The target was an antitoxin SocA-like Panacea domain-containing protein from Frankiaceae, possibly just one domain of it.

Target sequence: MDEHDRIVTESLLRDDLDVQPDEAKFAELLLLVAEELADDPYGGATKANKVLYFAEFAHVRETGLPITGVRYRKLERGPAPRHLRAIRDHLIDNGDAVLIKERVLGYEQHRLRPTRPARRELFSATELKAVQDAVNLLRGHTNADASERSHREPGWQLVNDGEDIPYVAALLPQHQPQPSPRMMDRLRQIGEEYARRERPAP

Starting nanobody, numbered sequentially along the chain: QVQLQESGGGLVQPGGSLRLSCAASGSNIIFLTMGWYRQPPGKQREWVATIGIFGRISYADSVKGRFAISRDNAKNTVYLQMNDLKPEDTAVYYCNAARLRRRSWGQGTQVTVSS

Every structure and binding outcome here is a computed prediction, with no measurement behind it.

The first step changed the binder's Thr33 to Val in CDR1, where threonine had rested against the target's Thr63 and Gly64. The edit was predicted to improve binding, and the variant became the reference. Valine kept only the Gly64 contact. It has nearly the shape of threonine, with a methyl in place of the hydroxyl, so the gain may have come from covering a less polar group at the interface.

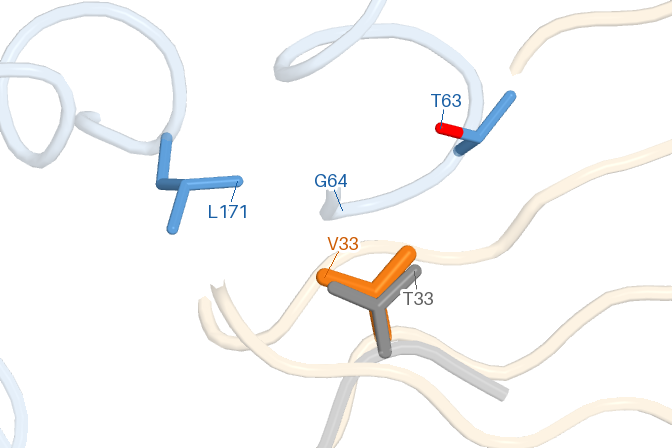
Thr33 to Val beside target Thr63, Gly64 and Leu171, with the old side chain in gray, the new one in orange and target residues in blue. Here and below, any dashes link polar atoms that lie close in one sampled model; the description keeps to bonds found in a majority of the models.

The next step changed Leu100 to Glu in the binder's CDR3. Leucine had lain against the target's Asp15 and Asp16, its backbone hydrogen-bonded to that of target Gly64. With this edit in place, the binder was expected to bind far more loosely, and the reference stood. No reliable pose emerged. Losing leucine's nonpolar bulk was a likely cause, perhaps aggravated by placing a negative charge beside the aspartates.

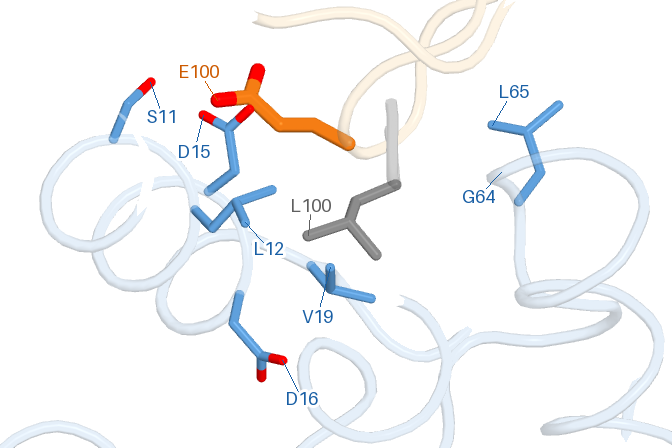
Leu100 to Glu, laid onto the earlier design's pose, near target Leu12, Asp15, Asp16 and Gly64.

In CDR2, the binder's Arg56 was changed to Ser. Arginine had pressed against the target's like-charged Arg61 while forming a salt bridge with Glu62. The variant lost predicted affinity and was set aside. Serine made no lasting contact, and binder Ser58 lost its hydrogen bond to target Glu62. Binder Trp47 gained a contact with target Lys129, and binder Arg101 a salt bridge to target Asp18. Arginine's reach and charge apparently outweighed any repulsion from Arg61.

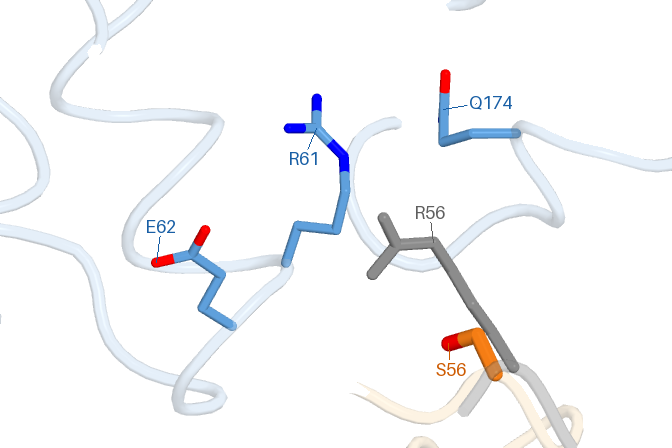
Arg56 to Ser, with target Arg61, Glu62 and Gln174.

Another step changed Ile30 to Tyr in CDR1, where isoleucine had touched the target's helical His4. The edit impaired modelled binding and was dropped. Tyrosine found no steady partner, and the salt bridge from binder Arg56 to target Glu62 disappeared. A compact aliphatic side chain seemed to suit this spot better than a long, polar-tipped ring.

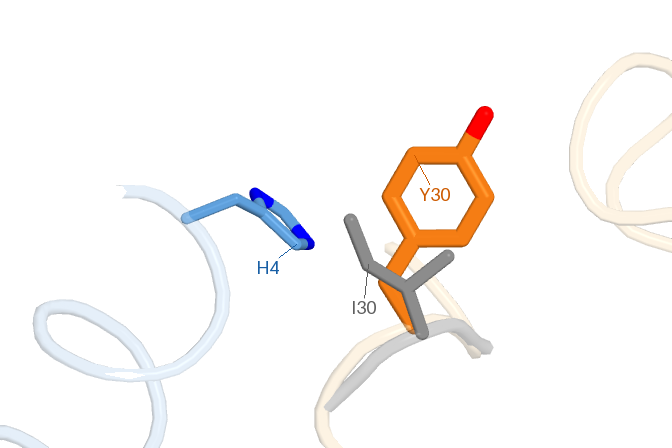
Ile30 to Tyr, with target His4.

The binder's Phe54 was then changed to Ile. This CDR2 ring had spanned the target's helical Val8 and Leu12 and its loop residues Leu172 and Pro173. With isoleucine there, predicted binding was much weaker, so the reference kept phenylalanine. The variant could not be placed with confidence. Since isoleucine is also hydrophobic, the site probably depended on the particular size and flat shape of the phenyl ring.

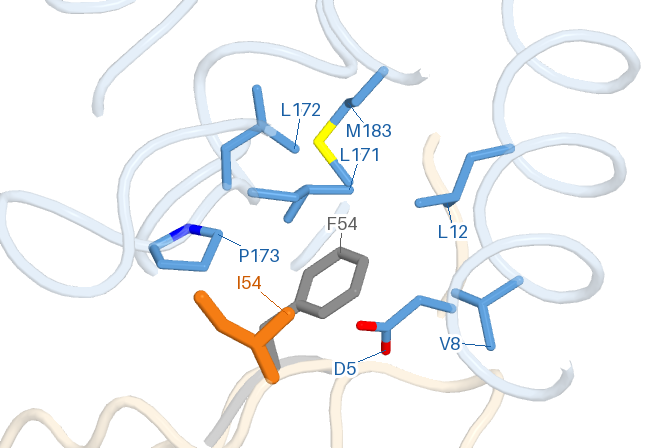
Phe54 to Ile, laid onto the earlier design's pose, among target Val8, Leu12, Leu172 and Pro173.

The following step changed the binder's Leu100 to Gly, at the position that met target Asp15 and Asp16 and bonded to the Gly64 backbone. The variant was computed to lose much affinity and was discarded. Its pose was uncertain. Glycine can still form backbone hydrogen bonds, which suggested that the leucine side chain was needed to fill space or steady the loop.

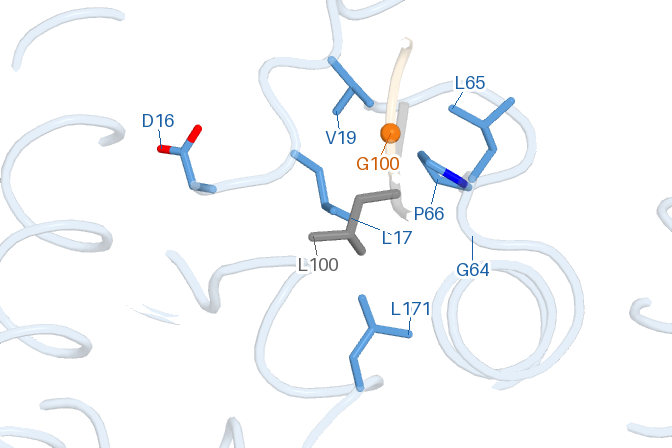
Leu100 to Gly, near target Asp16, Val19, Gly64 and Leu65.

Further along CDR3, Arg102 was changed to Ser. The arginine had only grazed the target's Leu65. The edit severely impaired predicted binding, leaving the reference unchanged. No dependable pose was found, and so faint an original contact did not explain a loss this large.

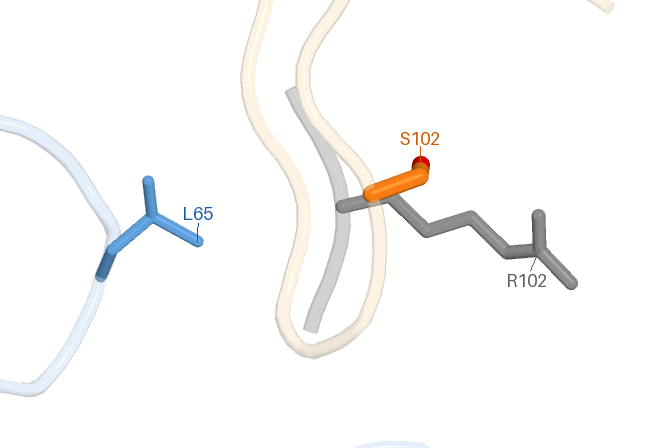
Arg102 to Ser, laid onto the earlier design's pose, with target Leu65.

Next, the binder's Leu100 was changed to Thr, again beside target Asp15, Asp16 and Gly64. Carrying threonine, the binder was expected to hold the target far more loosely, and the edit was not kept. The model gave no trustworthy pose. Threonine is shorter, more polar and branched next to the backbone. Taken with glutamate and glycine, it pointed to a need for leucine's shape and nonpolar surface.

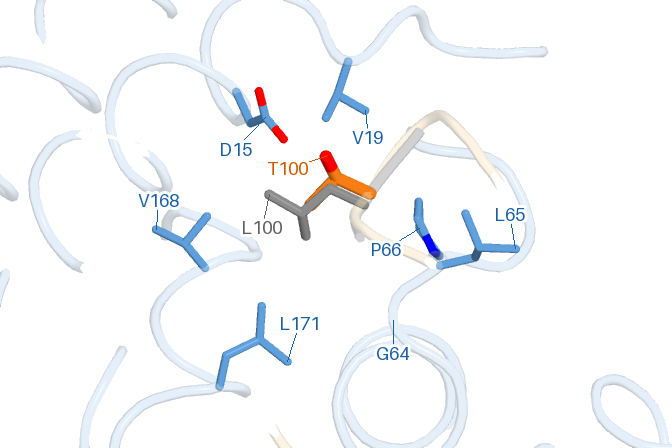
Leu100 to Thr, near target Asp15, Val19, Gly64 and Leu65.

In CDR2, Ile53 was changed to Val, where isoleucine had sat against Val8 and Leu12 on the target's helix. The variant gained predicted affinity and became the reference, carrying Val33 with it. Valine touched only Leu12, and binder Ile30 lost its contact with target His4. These losses did not account for the gain, though a side chain one carbon smaller may have sat more easily against the helix.

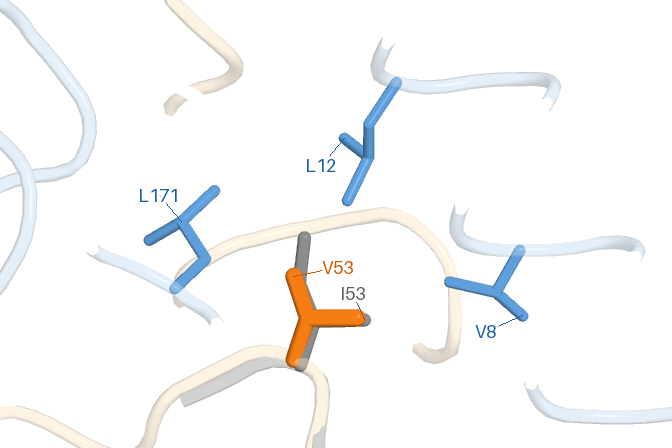
Ile53 to Val, with target Val8, Leu12 and Leu171.

The binder's Phe54 was next changed to Val. In the new reference, the ring lay against the target's Asp5, Val8, Leu172 and Pro173. The edit greatly weakened modelled binding and was rejected. Valine reached only Pro173, and binder Phe31 came away from target Ser11. The small side chain was probably unable to bridge the helix and loop as the ring had.

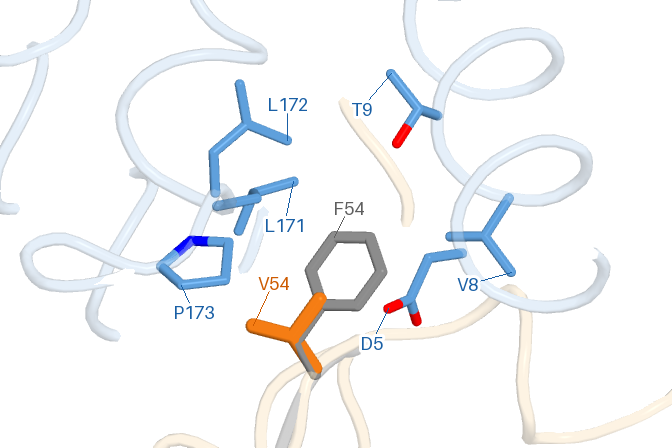
Phe54 to Val, among target Asp5, Val8, Leu172 and Pro173.

A step in CDR1 changed Phe31 to Leu, where the ring had covered the target's Val8 and Ser11. Once leucine was in place, the binder was predicted to bind more loosely, so Phe31 stayed. Leucine held on to Val8 but not Ser11, while binder Ile30 regained target His4. The broader aromatic face likely covered this stretch of helix better.

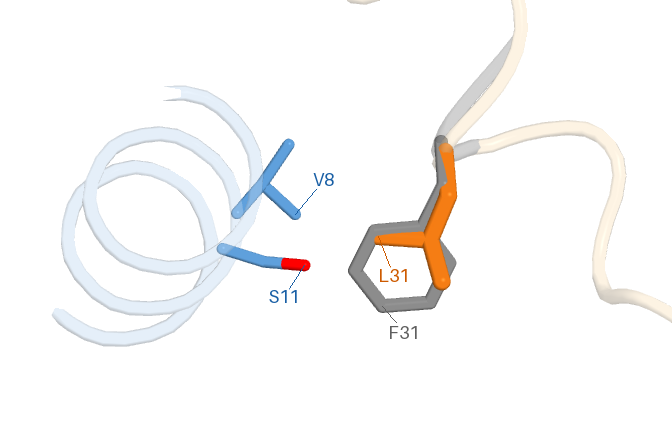
Phe31 to Leu, with target Val8 and Ser11.

In CDR3, Arg101 was changed to His. Arginine had extended along the target's Asp18 and Val19. The variant suffered a large drop in computed affinity and was left behind. It had no well-defined pose. Histidine is shorter and mostly neutral, so it plausibly lacked the reach and charge that suited this acidic part of the target.

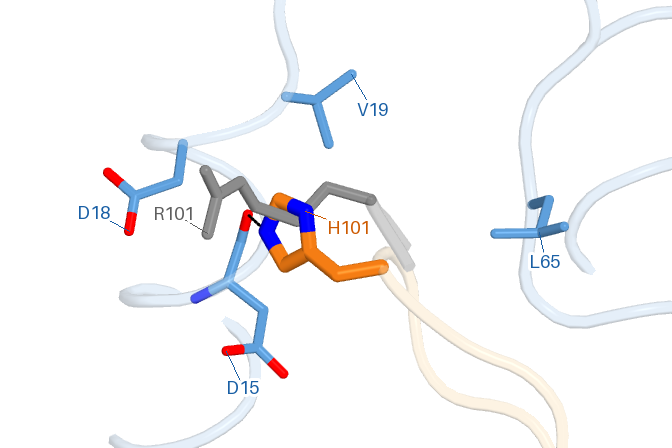
Arg101 to His, with target Asp15, Asp18, Val19 and Leu65.

The neighbouring binder residue, Arg102, was changed to Ile, at the position that just brushed target Leu65. The edit was predicted to impair binding heavily, and the reference held. Again the pose was unreliable, and direct contacts offered no explanation. With a polar and a hydrophobic replacement faring alike, arginine may have been supporting the loop's conformation or contributing longer-range attraction to the target's aspartates.

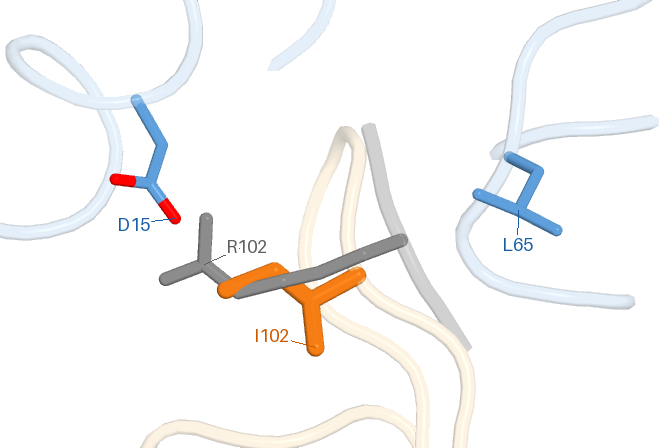
Arg102 to Ile, laid onto the earlier design's pose, with target Asp15 and Leu65.

Another step changed the binder's Phe54 to Tyr, adding a hydroxyl to the ring that touched target Asp5, Val8, Leu172 and Pro173. With tyrosine there, modelled binding was far looser, and the edit was abandoned. The ring met Leu171, Leu172 and Pro173 but left the helix. Binder Val33 also lost a contact with target Leu171, and binder Ala98 one with target Gly64. Aromaticity alone was apparently not enough, and the site seemed to want an unsubstituted phenyl ring.

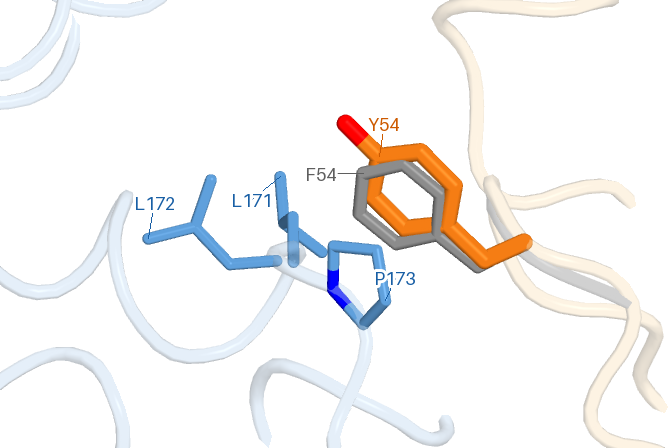
Phe54 to Tyr, with the old binder laid onto the new pose, beside target Leu171, Leu172 and Pro173.

The binder's Arg56 was then changed to Tyr. In this reference, arginine lay against the target's Arg61 despite their shared charge. The variant was expected to lose a great deal of affinity, so arginine remained. Tyrosine still touched Arg61, but binder Val33 lost target Leu171 and binder Arg99 no longer pressed against target Ser11. As with serine, removing the like charge brought no net benefit, perhaps because neither replacement could offer a positive group near target Glu62.

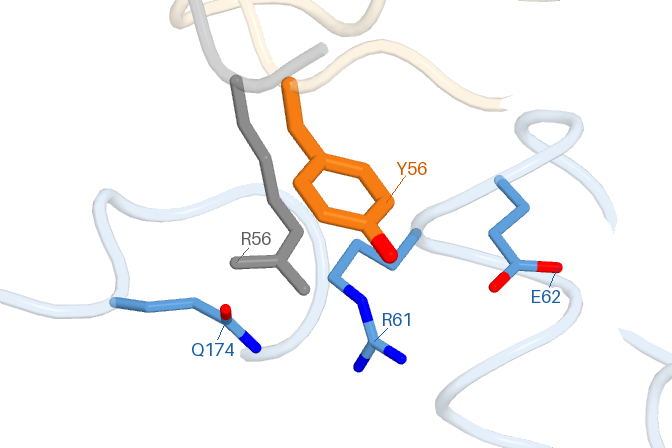
Arg56 to Tyr, with target Arg61, Glu62 and Gln174.

In CDR3, Arg99 was changed to Lys. Arginine had lain along the target's Ser11, Leu12 and Asp15, hydrogen-bonding to both the side chain and backbone of Ser11 and forming a salt bridge with Asp15. The edit improved predicted binding, and the variant became the reference. Lysine retained all of this except the bond to the Ser11 backbone. The contacts did not explain the gain, although a slimmer side chain may have fitted better while keeping the charge.

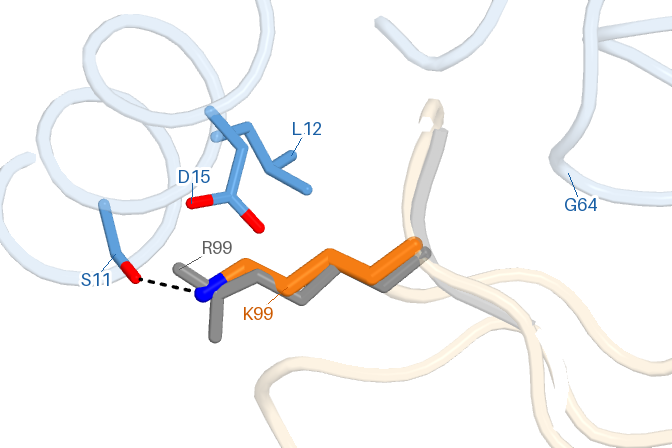
Arg99 to Lys, with target Ser11, Leu12, Asp15 and Gly64.

The best design overall combined Thr33 to Val, Ile53 to Val and Arg99 to Lys. It was predicted to bind far better than the starting nanobody, with a confidently modelled interface.

Final sequence: QVQLQESGGGLVQPGGSLRLSCAASGSNIIFLVMGWYRQPPGKQREWVATIGVFGRISYADSVKGRFAISRDNAKNTVYLQMNDLKPEDTAVYYCNAAKLRRRSWGQGTQVTVSS

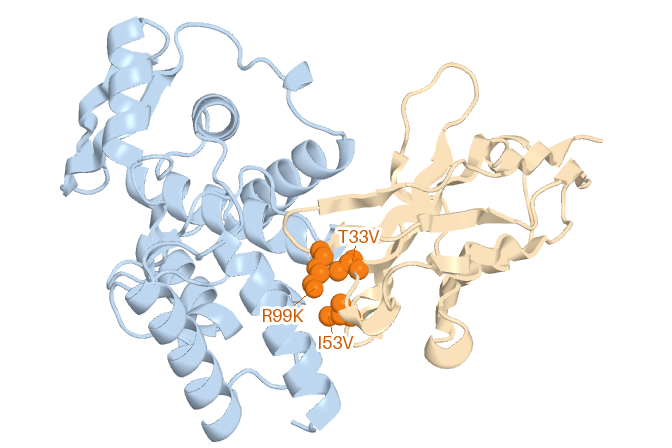
The whole final complex, with the target in pale blue, the binder in pale orange and the side chains that differ from the start as orange spheres.

Against this target, the predictions favored nonpolar side chains of closely matched size over the helix around Val8 and the nearby loops. On the binder, that meant Phe54 bridging target Val8 to Leu172 and Pro173, Phe31 covering the helix, and Ile30 beside target His4. Small valines were preferred at binder position 53, against the helix, and at 33, against target Thr63, Gly64 and Leu171. Binder Leu100 appeared central, meeting target Leu12, Asp15, Asp16 and Tyr167 in the final model while its backbone bonded to Gly64.

Around that core, the predictions favored positive charge on the binder: Lys99 paired with target Asp15, Arg101 beside target Asp18, Arg56 reaching target Glu62, and Arg102 despite its minimal contact. They argued against aliphatic or hydroxyl-bearing replacements for Phe54, small or polar residues at 100, tyrosine at 30, leucine at 31, and neutral substitutes for those arginines. Every predicted gain came from a conservative edit that preserved charge and approximate shape, though Phe54 to Tyr showed that even a close substitution could be costly.